The starting design is an 86-residue minibinder modelled against an Lrp/AsnC family transcriptional regulator. Every structure and effect on binding described here is computed, not measured.

Target sequence: MARAYVRVCIDPGFEKKIKEDLTQMAEVISAELTAGEQDMIVIVEGESYEKILDFVIKKIRKKAGVKITWTNFVVEMEE

Starting design: DNDDGSIITVEAKVIYIDDKGEREIARMSFSAKSRAQALNVFKQILRHVIENGYELEVKTNSTIMLEIMKAEAEAAGVDVPITLLQ

Backbone model:
């Protein structure tokens, strides 16, 4: 399993729908709005980094109201 | 060279190009303590980009990792601009 933290920049007015849609997806561990900006932090798990990237592009970035995404892949430092 | 315990940082930008121009569709970053770990992540990004016909731009803080990733992209038959951070 791989994990990533995805910062999602959202157009005003789309936050509720995007949060509702994302939290229903199996790949999404959590989706939370952050204070002071129209940003959401989404924690994603998948089989591989490749599967996470596919999910972010096709299921997050393409949603109406999503402006940009920035994905930080978790790579184990002690392996 | 980062084999001495230095952290390898990689930043990548995925670009889609069509009739209407080009646009960034993903940004990602990661840090790894070994070239093998960094290469594994890069290969997965590269595979996704190739399968979908996207373009990829990469930056890294490691001159050796830069050359490794360039060689990997060349072996896969794709042009990936890779430059140094800083």
């Amino acid at each position: 399993m791989a994990r990533a933290y995805v910062r999602v920049c959202i157009d005003p007015g789309f936050e509720k729908k995007i949060k509702e849609d994302l939290t229903q997806m199996a790949e999404v561990i959590s989706a939370e709005l952050t204070a002071g900006e129209q940003d959401m932090i989404v924690i994603v798990e998948g089989e591989s980094y490749e599967k996470i990237l596919d999910f972010v592009i096709k299921k997050i970035r393409k949603k109406a109201g999503v402006k940009i995404t920035w994905t930080n892949f978790v790579v184990e430092m002690e392996e | 060279d980062n084999d001495d315990g230095s952290i390898i940082t990689v930043e990548a930008k995925v670009i889609y190009i069509d009739d209407k121009g080009e646009r960034e569709i993903a940004r990602m970053s990661f840090s790894a303590k070994s070239r093998a770990q960094a290469l594994n992540v890069f290969k997965q990004i590269l595979r996704h980009v190739i399968e979908n016909g996207y373009e990829l731009e990469v930056k890294t803080n490691s001159t050796i990792m830069l050359e490794i990733m360039k060689a990997e992209a060349e072996a896969a038959g794709v042009d990936v601009p890779i430059t140094l951070l800083q």

The binder's second strand pairs with a target strand, its Arg27 and Ser29 making backbone hydrogen bonds to target Thr71 and Phe73. Binder Met28, Phe30 and Ile45 gather around target Phe73, while the binder's first helix lies against the target's helical residues from Tyr49 to Lys58. Each variant is made from, and compared with, the best design so far, called the reference.

The first variant puts glutamate in place of Lys33, a loop residue resting on target Met77 and Glu78, and aspartate in place of Asn52, which hydrogen-bonds from the helix to target Lys58. It loses on predicted affinity and is set aside. Glu33 adds a hydrogen bond to the target's Glu78 backbone, and Asp52 forms a salt bridge with target Lys58 but sits close to target Asp54. Repulsion between acids may outweigh the new bonds.

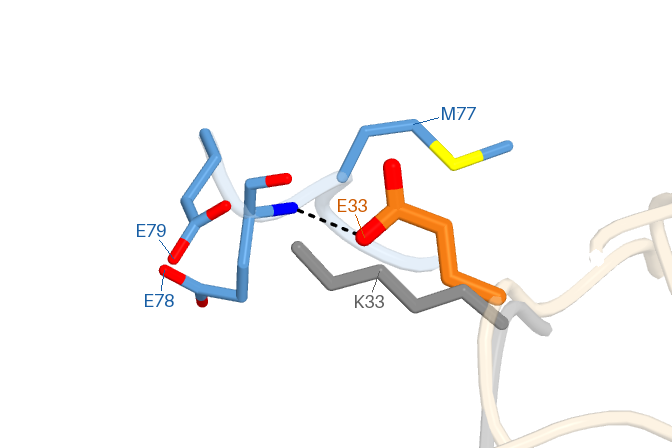
Glutamate in place of Lys33, with the old side chain gray, the new one orange, and target Met77, Glu78 and Glu79 blue. Here and below, any dashes link polar atoms that lie close in one sampled model; the discussion ignores those that don't recur across predictions.

Three substitutions come together on the second strand: valine in place of Ile25, leucine in place of Phe30 and arginine in place of Ala32. Ile25 contacts target Ile57, Phe30 covers target Phe73 and Val75, and Ala32 grazes target Val75 and Met77. This binder should bind far less avidly than the reference. It cannot be placed reliably on the target, so no contacts explain the loss.

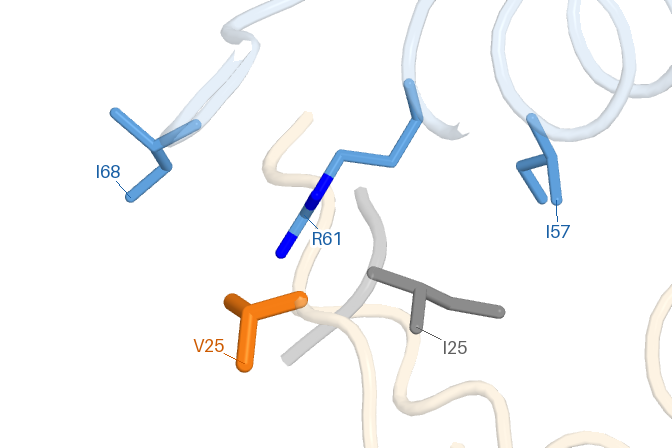
Valine in place of Ile25, with target Ile57, Arg61 and Ile68.

On the helix, a variant has leucine in place of His48, which lies against target Leu53 and Asp54, and lysine in place of Glu51, which sits near the like charge of target Glu50. Its modelled grip tightens, and it becomes the reference. Leu48 keeps the histidine's partners and adds target Glu50, Lys51 forms a salt bridge with that glutamate, and binder Ile45 gains target Leu53. Turning repulsion into attraction and improving nonpolar packing could both contribute.

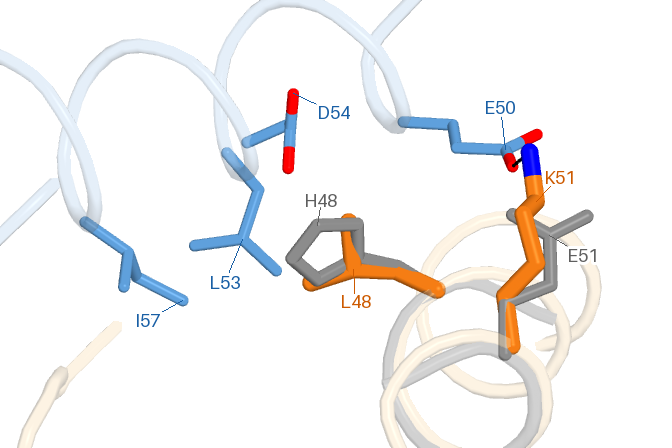
Leucine in place of His48 and lysine in place of Glu51, with target Glu50, Leu53, Asp54 and Ile57.

Leucine in place of Phe30, the ring over target Phe73 and Val75, is next paired with methionine in place of Arg47, a helix residue salt-bridged to target Glu50. Predicted binding is judged worse. Leu30 only brushes target Val75, Met47 touches target Glu50 without pairing charges, and binder Ile45 loses target Phe73. The thinner hydrophobic cluster is a likely cause, though the missing bridge may share in it.

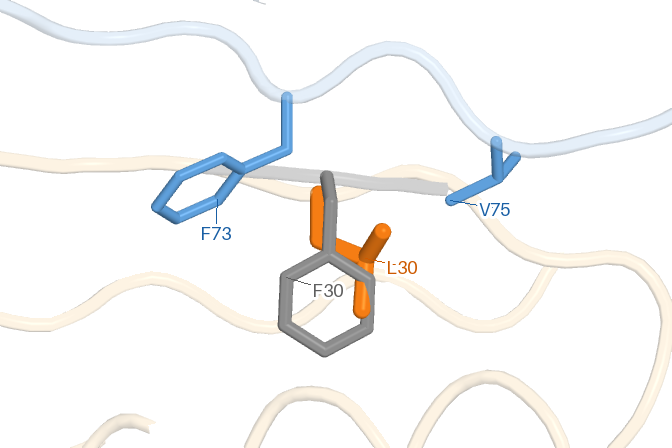
Leucine in place of Phe30, with target Phe73 and Val75.

Another variant carries asparagine in place of Asp1, which has no settled target contact, and aspartate in place of Glu24, a second-strand residue whose backbone hydrogen-bonds to target Arg61. The computed consequence is a gain in binding, and both substitutions are carried forward. Asp24 forms a salt bridge with target Arg61. Binder Tyr16 now meets target Ile57 and Arg61, and binder Asp19 pairs with target Lys62, although binder Ile25 leaves Ile57. The shorter acid probably suits this basic patch, but it is not tested alone.

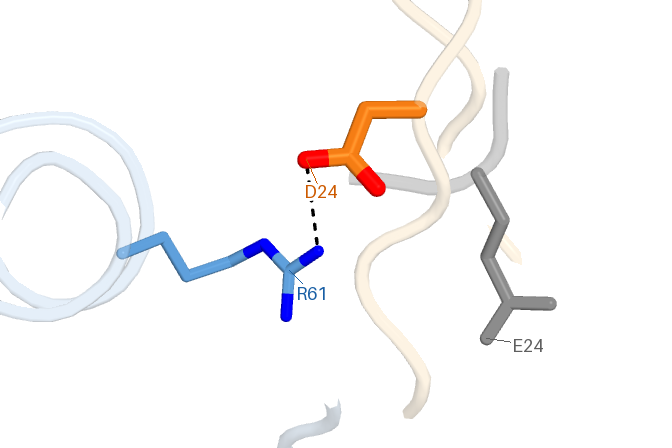
Aspartate in place of Glu24, with target Arg61.

Lysine in place of Arg27, which lies on target Trp70 within the strand pairing, comes with aspartate in place of Asn40, a helix residue skimming target Tyr49. The modelled complex shows essentially unchanged binding, and the reference stays. Lys27 keeps both the packing and the backbone bond to target Thr71, while Asp40 has no lasting contact. Either long side chain apparently serves against the tryptophan ring.

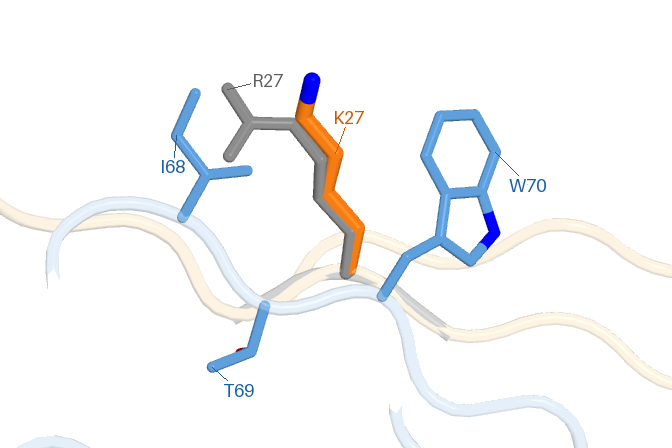
Lysine in place of Arg27, with target Ile68, Thr69 and Trp70.

The next variant has leucine in place of Ile7, which reaches target Met77 from the first strand, and asparagine in place of Ile45, which reaches target Leu53 and Phe73 from the helix. It loses heavily on predicted affinity. Leu7 disengages, Asn45 scarcely meets its former partners, and several bonds to target Arg61 and Lys62 disappear. A polar amide probably fits this hydrophobic patch poorly, although the change at position 7 may also cost something.

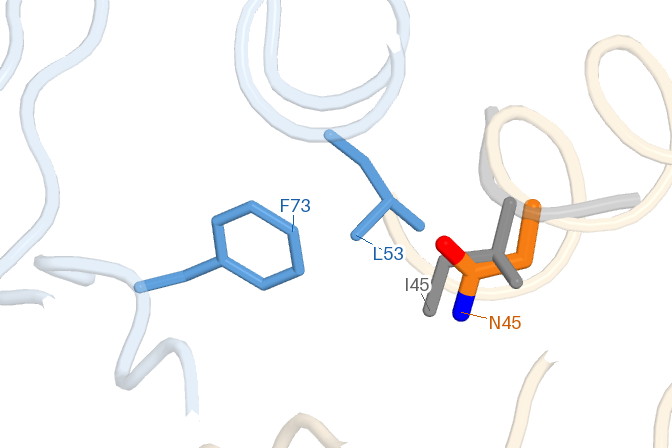
Asparagine in place of Ile45, with target Leu53 and Phe73.

Glycine in place of Ser6 and valine in place of Ser31 accompany tryptophan in place of Tyr54. Ser6 has no regular partner, strand residue Ser31 grazes target Val75 and Met77, and loop residue Tyr54 leans on target Ile57. This binder should bind about as avidly as the reference, which is retained. Trp54 spans target Ile57 and Lys58 and Val31 remains marginal, while binder Val41 loses target Phe73. The larger ring seems to bring no net benefit.

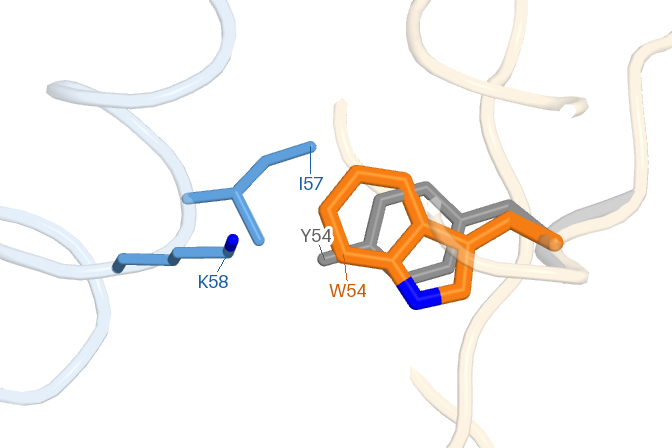
Tryptophan in place of Tyr54, with target Ile57 and Lys58.

A further variant combines tyrosine in place of Ile7, glutamate in place of Asp24 and glycine in place of Asn52, residues that contact target Met77, Arg61 and Lys58 respectively. Its predicted grip loosens. Tyr7 hardly reaches the methionine and Gly52 makes no stable contact. Glu24 returns to a backbone bond with target Arg61, and the contacts of binder Tyr16 and Asp19 vanish. This reversal suggests that aspartate organizes that patch, though all three substitutions could affect the result.

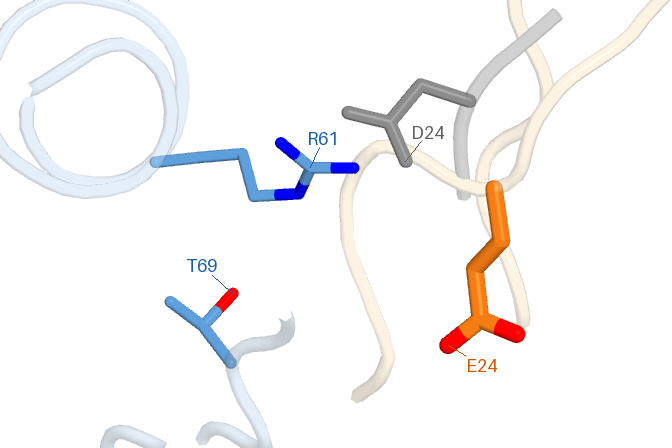
Glutamate in place of Asp24, with target Arg61 and Thr69.

Leucine in place of Arg27, on target Trp70, is tried with alanine in place of Tyr54, on target Ile57. Computed binding is judged about equivalent, and neither is kept. Leu27 still covers the tryptophan and makes backbone bonds to target Thr69 and Thr71. Ala54 falls out of contact, and binder Asn52 loses its bond to target Lys58. Unless gains and losses cancel, neither the charge at 27 nor the ring at 54 seems essential.

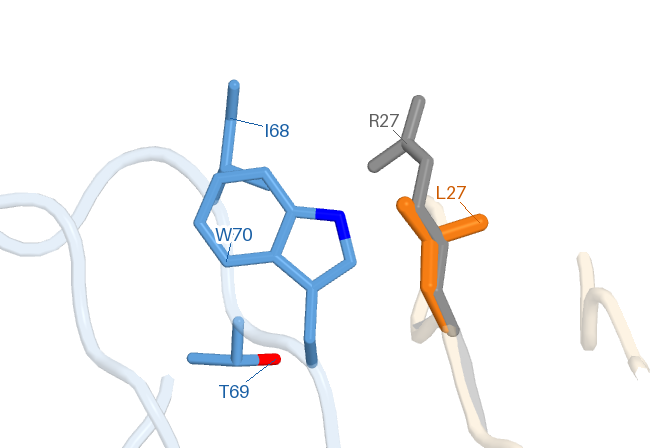
Leucine in place of Arg27, with target Ile68, Thr69 and Trp70.

Next come tryptophan in place of Lys33, arginine in place of Gln44 and tyrosine in place of Arg47. Lys33 touches target Met77, helix residue Gln44 hydrogen-bonds to the backbone of target Tyr49 and Glu50, and Arg47 bridges to that glutamate. The predicted consequence for binding is no real difference, so the reference stands. Arg44 takes over the salt bridge but lacks the backbone bonds, Tyr47 rests on target Glu50, and Trp33 spreads across target Val75 to Met77. Packing lost at binder Val41, Ile45 and Leu48 may offset these additions.

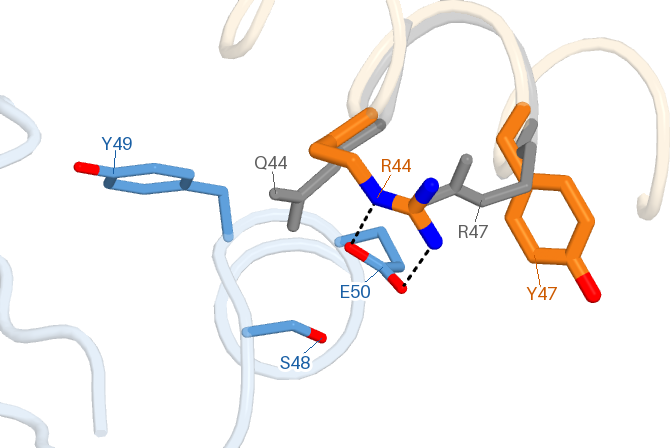
Arginine in place of Gln44 and tyrosine in place of Arg47, with target Ser48, Tyr49 and Glu50.

Glutamate in place of Val14, a first-strand residue just touching target Leu53 and Ile57, joins serine in place of Asp24 and asparagine in place of Gln44, which bond to target Arg61 and the Tyr49–Glu50 backbone respectively. The modelled complex shows severely impaired binding. Glu14 pairs with target Arg61 while Ser24 lets go, and Asn44 keeps only one of the backbone bonds, to target Glu50. A charge beside hydrophobic residues, together with weaker anchoring, plausibly costs more than the relocated bridge returns.

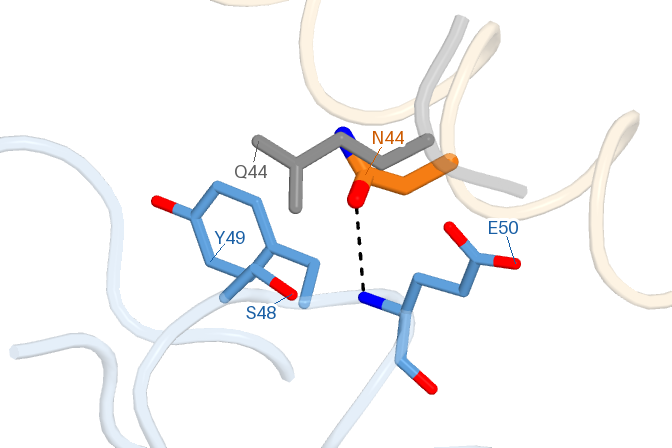
Asparagine in place of Gln44, with target Ser48, Tyr49 and Glu50.

In the loops, a variant has glutamate in place of Asp19, salt-bridged to target Lys62, and arginine in place of Lys33, beside target Met77. It roughly ties on predicted affinity and is not adopted. Arg33 keeps the methionine contact, whereas Glu19 only skims the lysine, suggesting that this loop's salt bridge contributes little.

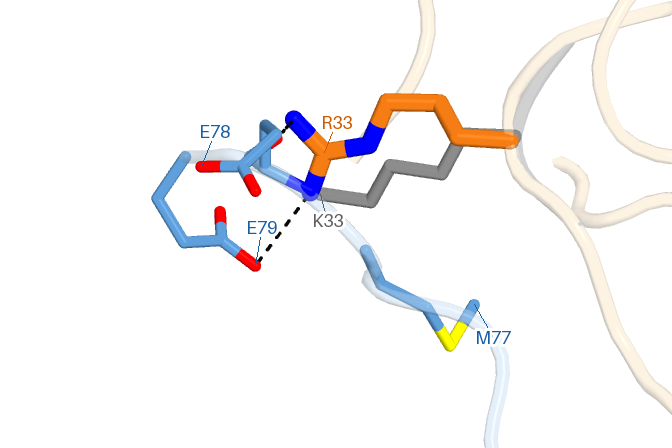
Arginine in place of Lys33, with target Met77, Glu78 and Glu79.

Valine in place of Ala26, a strand contact with target Ile57, comes with two helix substitutions. These are aspartate in place of Gln37, which meets target Val75 and the Glu76 backbone, and tyrosine in place of Leu48, which lies across target Glu50, Leu53 and Asp54. The binder is expected to bind about as avidly as the reference, which remains. Val26 adds target Arg61, and Tyr48 adds target Ile57 and a hydrogen bond to Asp54. However, Asp37 drops the backbone bond, and binder Tyr16 and Ile25 lose their bonds to target Arg61, so the effects may balance.

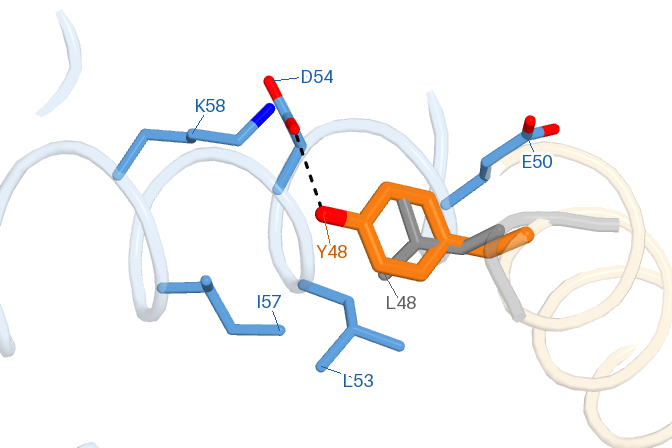
Tyrosine in place of Leu48, with target Glu50, Leu53, Asp54, Ile57 and Lys58.

On the second strand, alanine in place of Phe30, over target Phe73 and Val75, is combined with valine in place of Ser31, at the fringe of target Val75 and Met77. The computed grip loosens. Ala30 retains only target Phe73, Val31 stays peripheral, and binder Tyr16 and Asp19 lose their contacts. Because Val31 also appears in a variant that ties, the missing ring is the likelier cause.

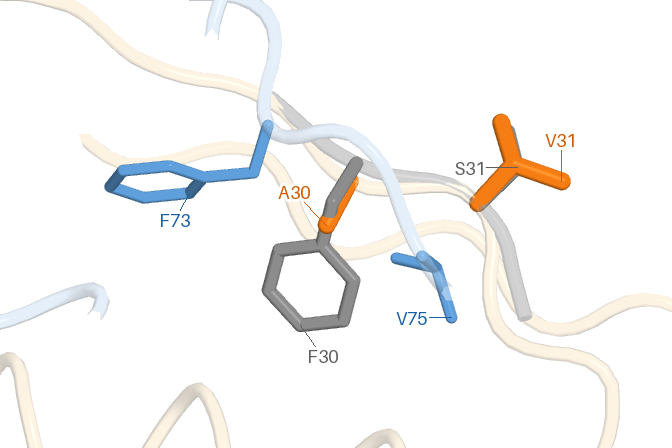
Alanine in place of Phe30 and valine in place of Ser31, with target Phe73 and Val75.

Another variant brings phenylalanine in place of Met28, serine in place of Lys33 and histidine in place of Arg35. Met28 sits among target Leu53, Thr71 and Phe73, Lys33 touches target Met77, and helix residue Arg35 has no consistent partner. The complex shows improved binding in the prediction, and this becomes the reference. Phe28 keeps the methionine's partners, Ser33 hydrogen-bonds to the target's Glu78 backbone, binder Gln37 also reaches that residue, and His35 stays clear. A rigid ring may fill the hydrophobic patch better, but its share cannot be separated from the others.

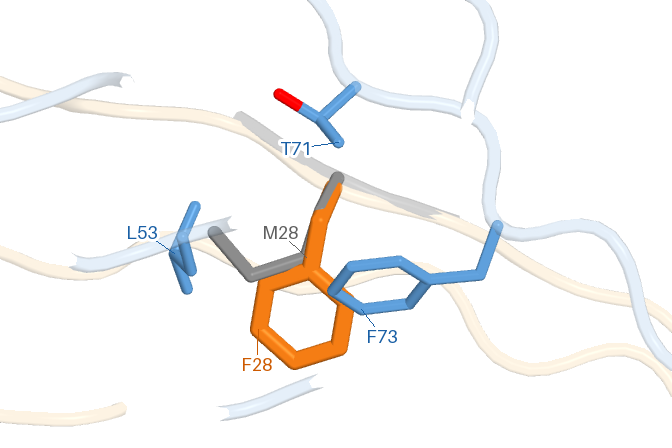
Phenylalanine in place of Met28, with target Leu53, Thr71 and Phe73.

Tyrosine in place of Asp24, valine in place of Ile45 and tyrosine in place of Asn52 alter the residues that respectively bridge to target Arg61, cover target Leu53 and Phe73, and bond to target Lys58. Modelled binding is judged worse. Tyr52 keeps its hydrogen bond, but Tyr24 merely rests on the arginine and Val45 no longer reaches target Phe73. The lost charge pair and shorter hydrophobic side chain are both plausible causes.

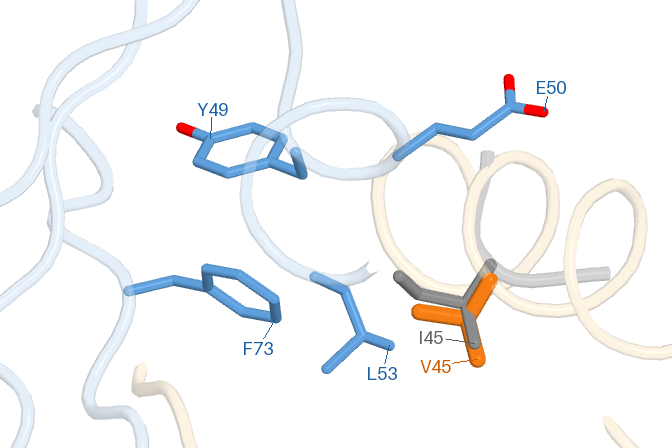
Valine in place of Ile45, with target Tyr49, Glu50, Leu53 and Phe73.

The best design overall carries Asn1, Asp24, Phe28, Ser33, His35, Leu48 and Lys51. It is predicted to bind far better than the starting design, with a confidently modelled interface.

Final design: NNDDGSIITVEAKVIYIDDKGERDIARFSFSASSHAQALNVFKQILRLVIKNGYELEVKTNSTIMLEIMKAEAEAAGVDVPITLLQ

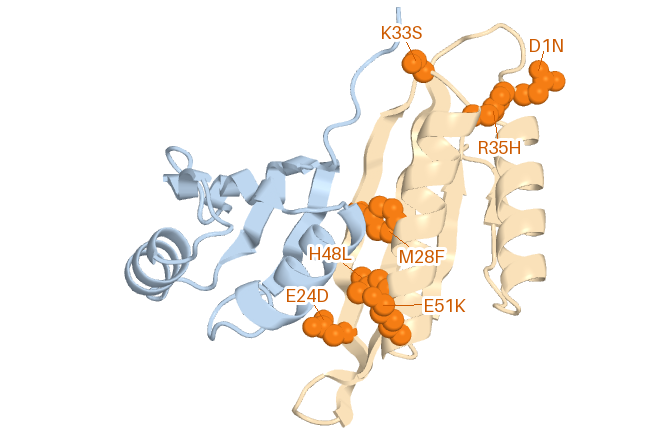
The whole final complex, with the target pale blue, the binder pale orange and side chains that differ from the start as orange spheres.

For this target, the predictions favor a binder strand paired through positions 27 and 29 with target Thr71 and Phe73, backed by large hydrophobic side chains. Binder Phe28, Phe30 and Ile45 together cover target Leu53, Phe73 and Val75. On either side they favor complementary charge: aspartate at binder position 24 for target Arg61, and basic helix residues such as Arg47 and Lys51 for target Glu50. Nearby, binder Leu48 supplies packing and Gln44 bonds to the target's backbone. Binder positions 27, 33 and 54 appear to accept varied side chains.

The predictions argue against shrinking binder Phe30, shortening Ile45 or making it polar, replacing Asp24, and placing acids beside target Glu50 or Asp54. Every variant that replaces binder Asn52 also fares worse, although its hydrogen bond seems dispensable. Since all these substitutions come in combinations, each preference is an inference, and added contacts alone often bring no predicted gain.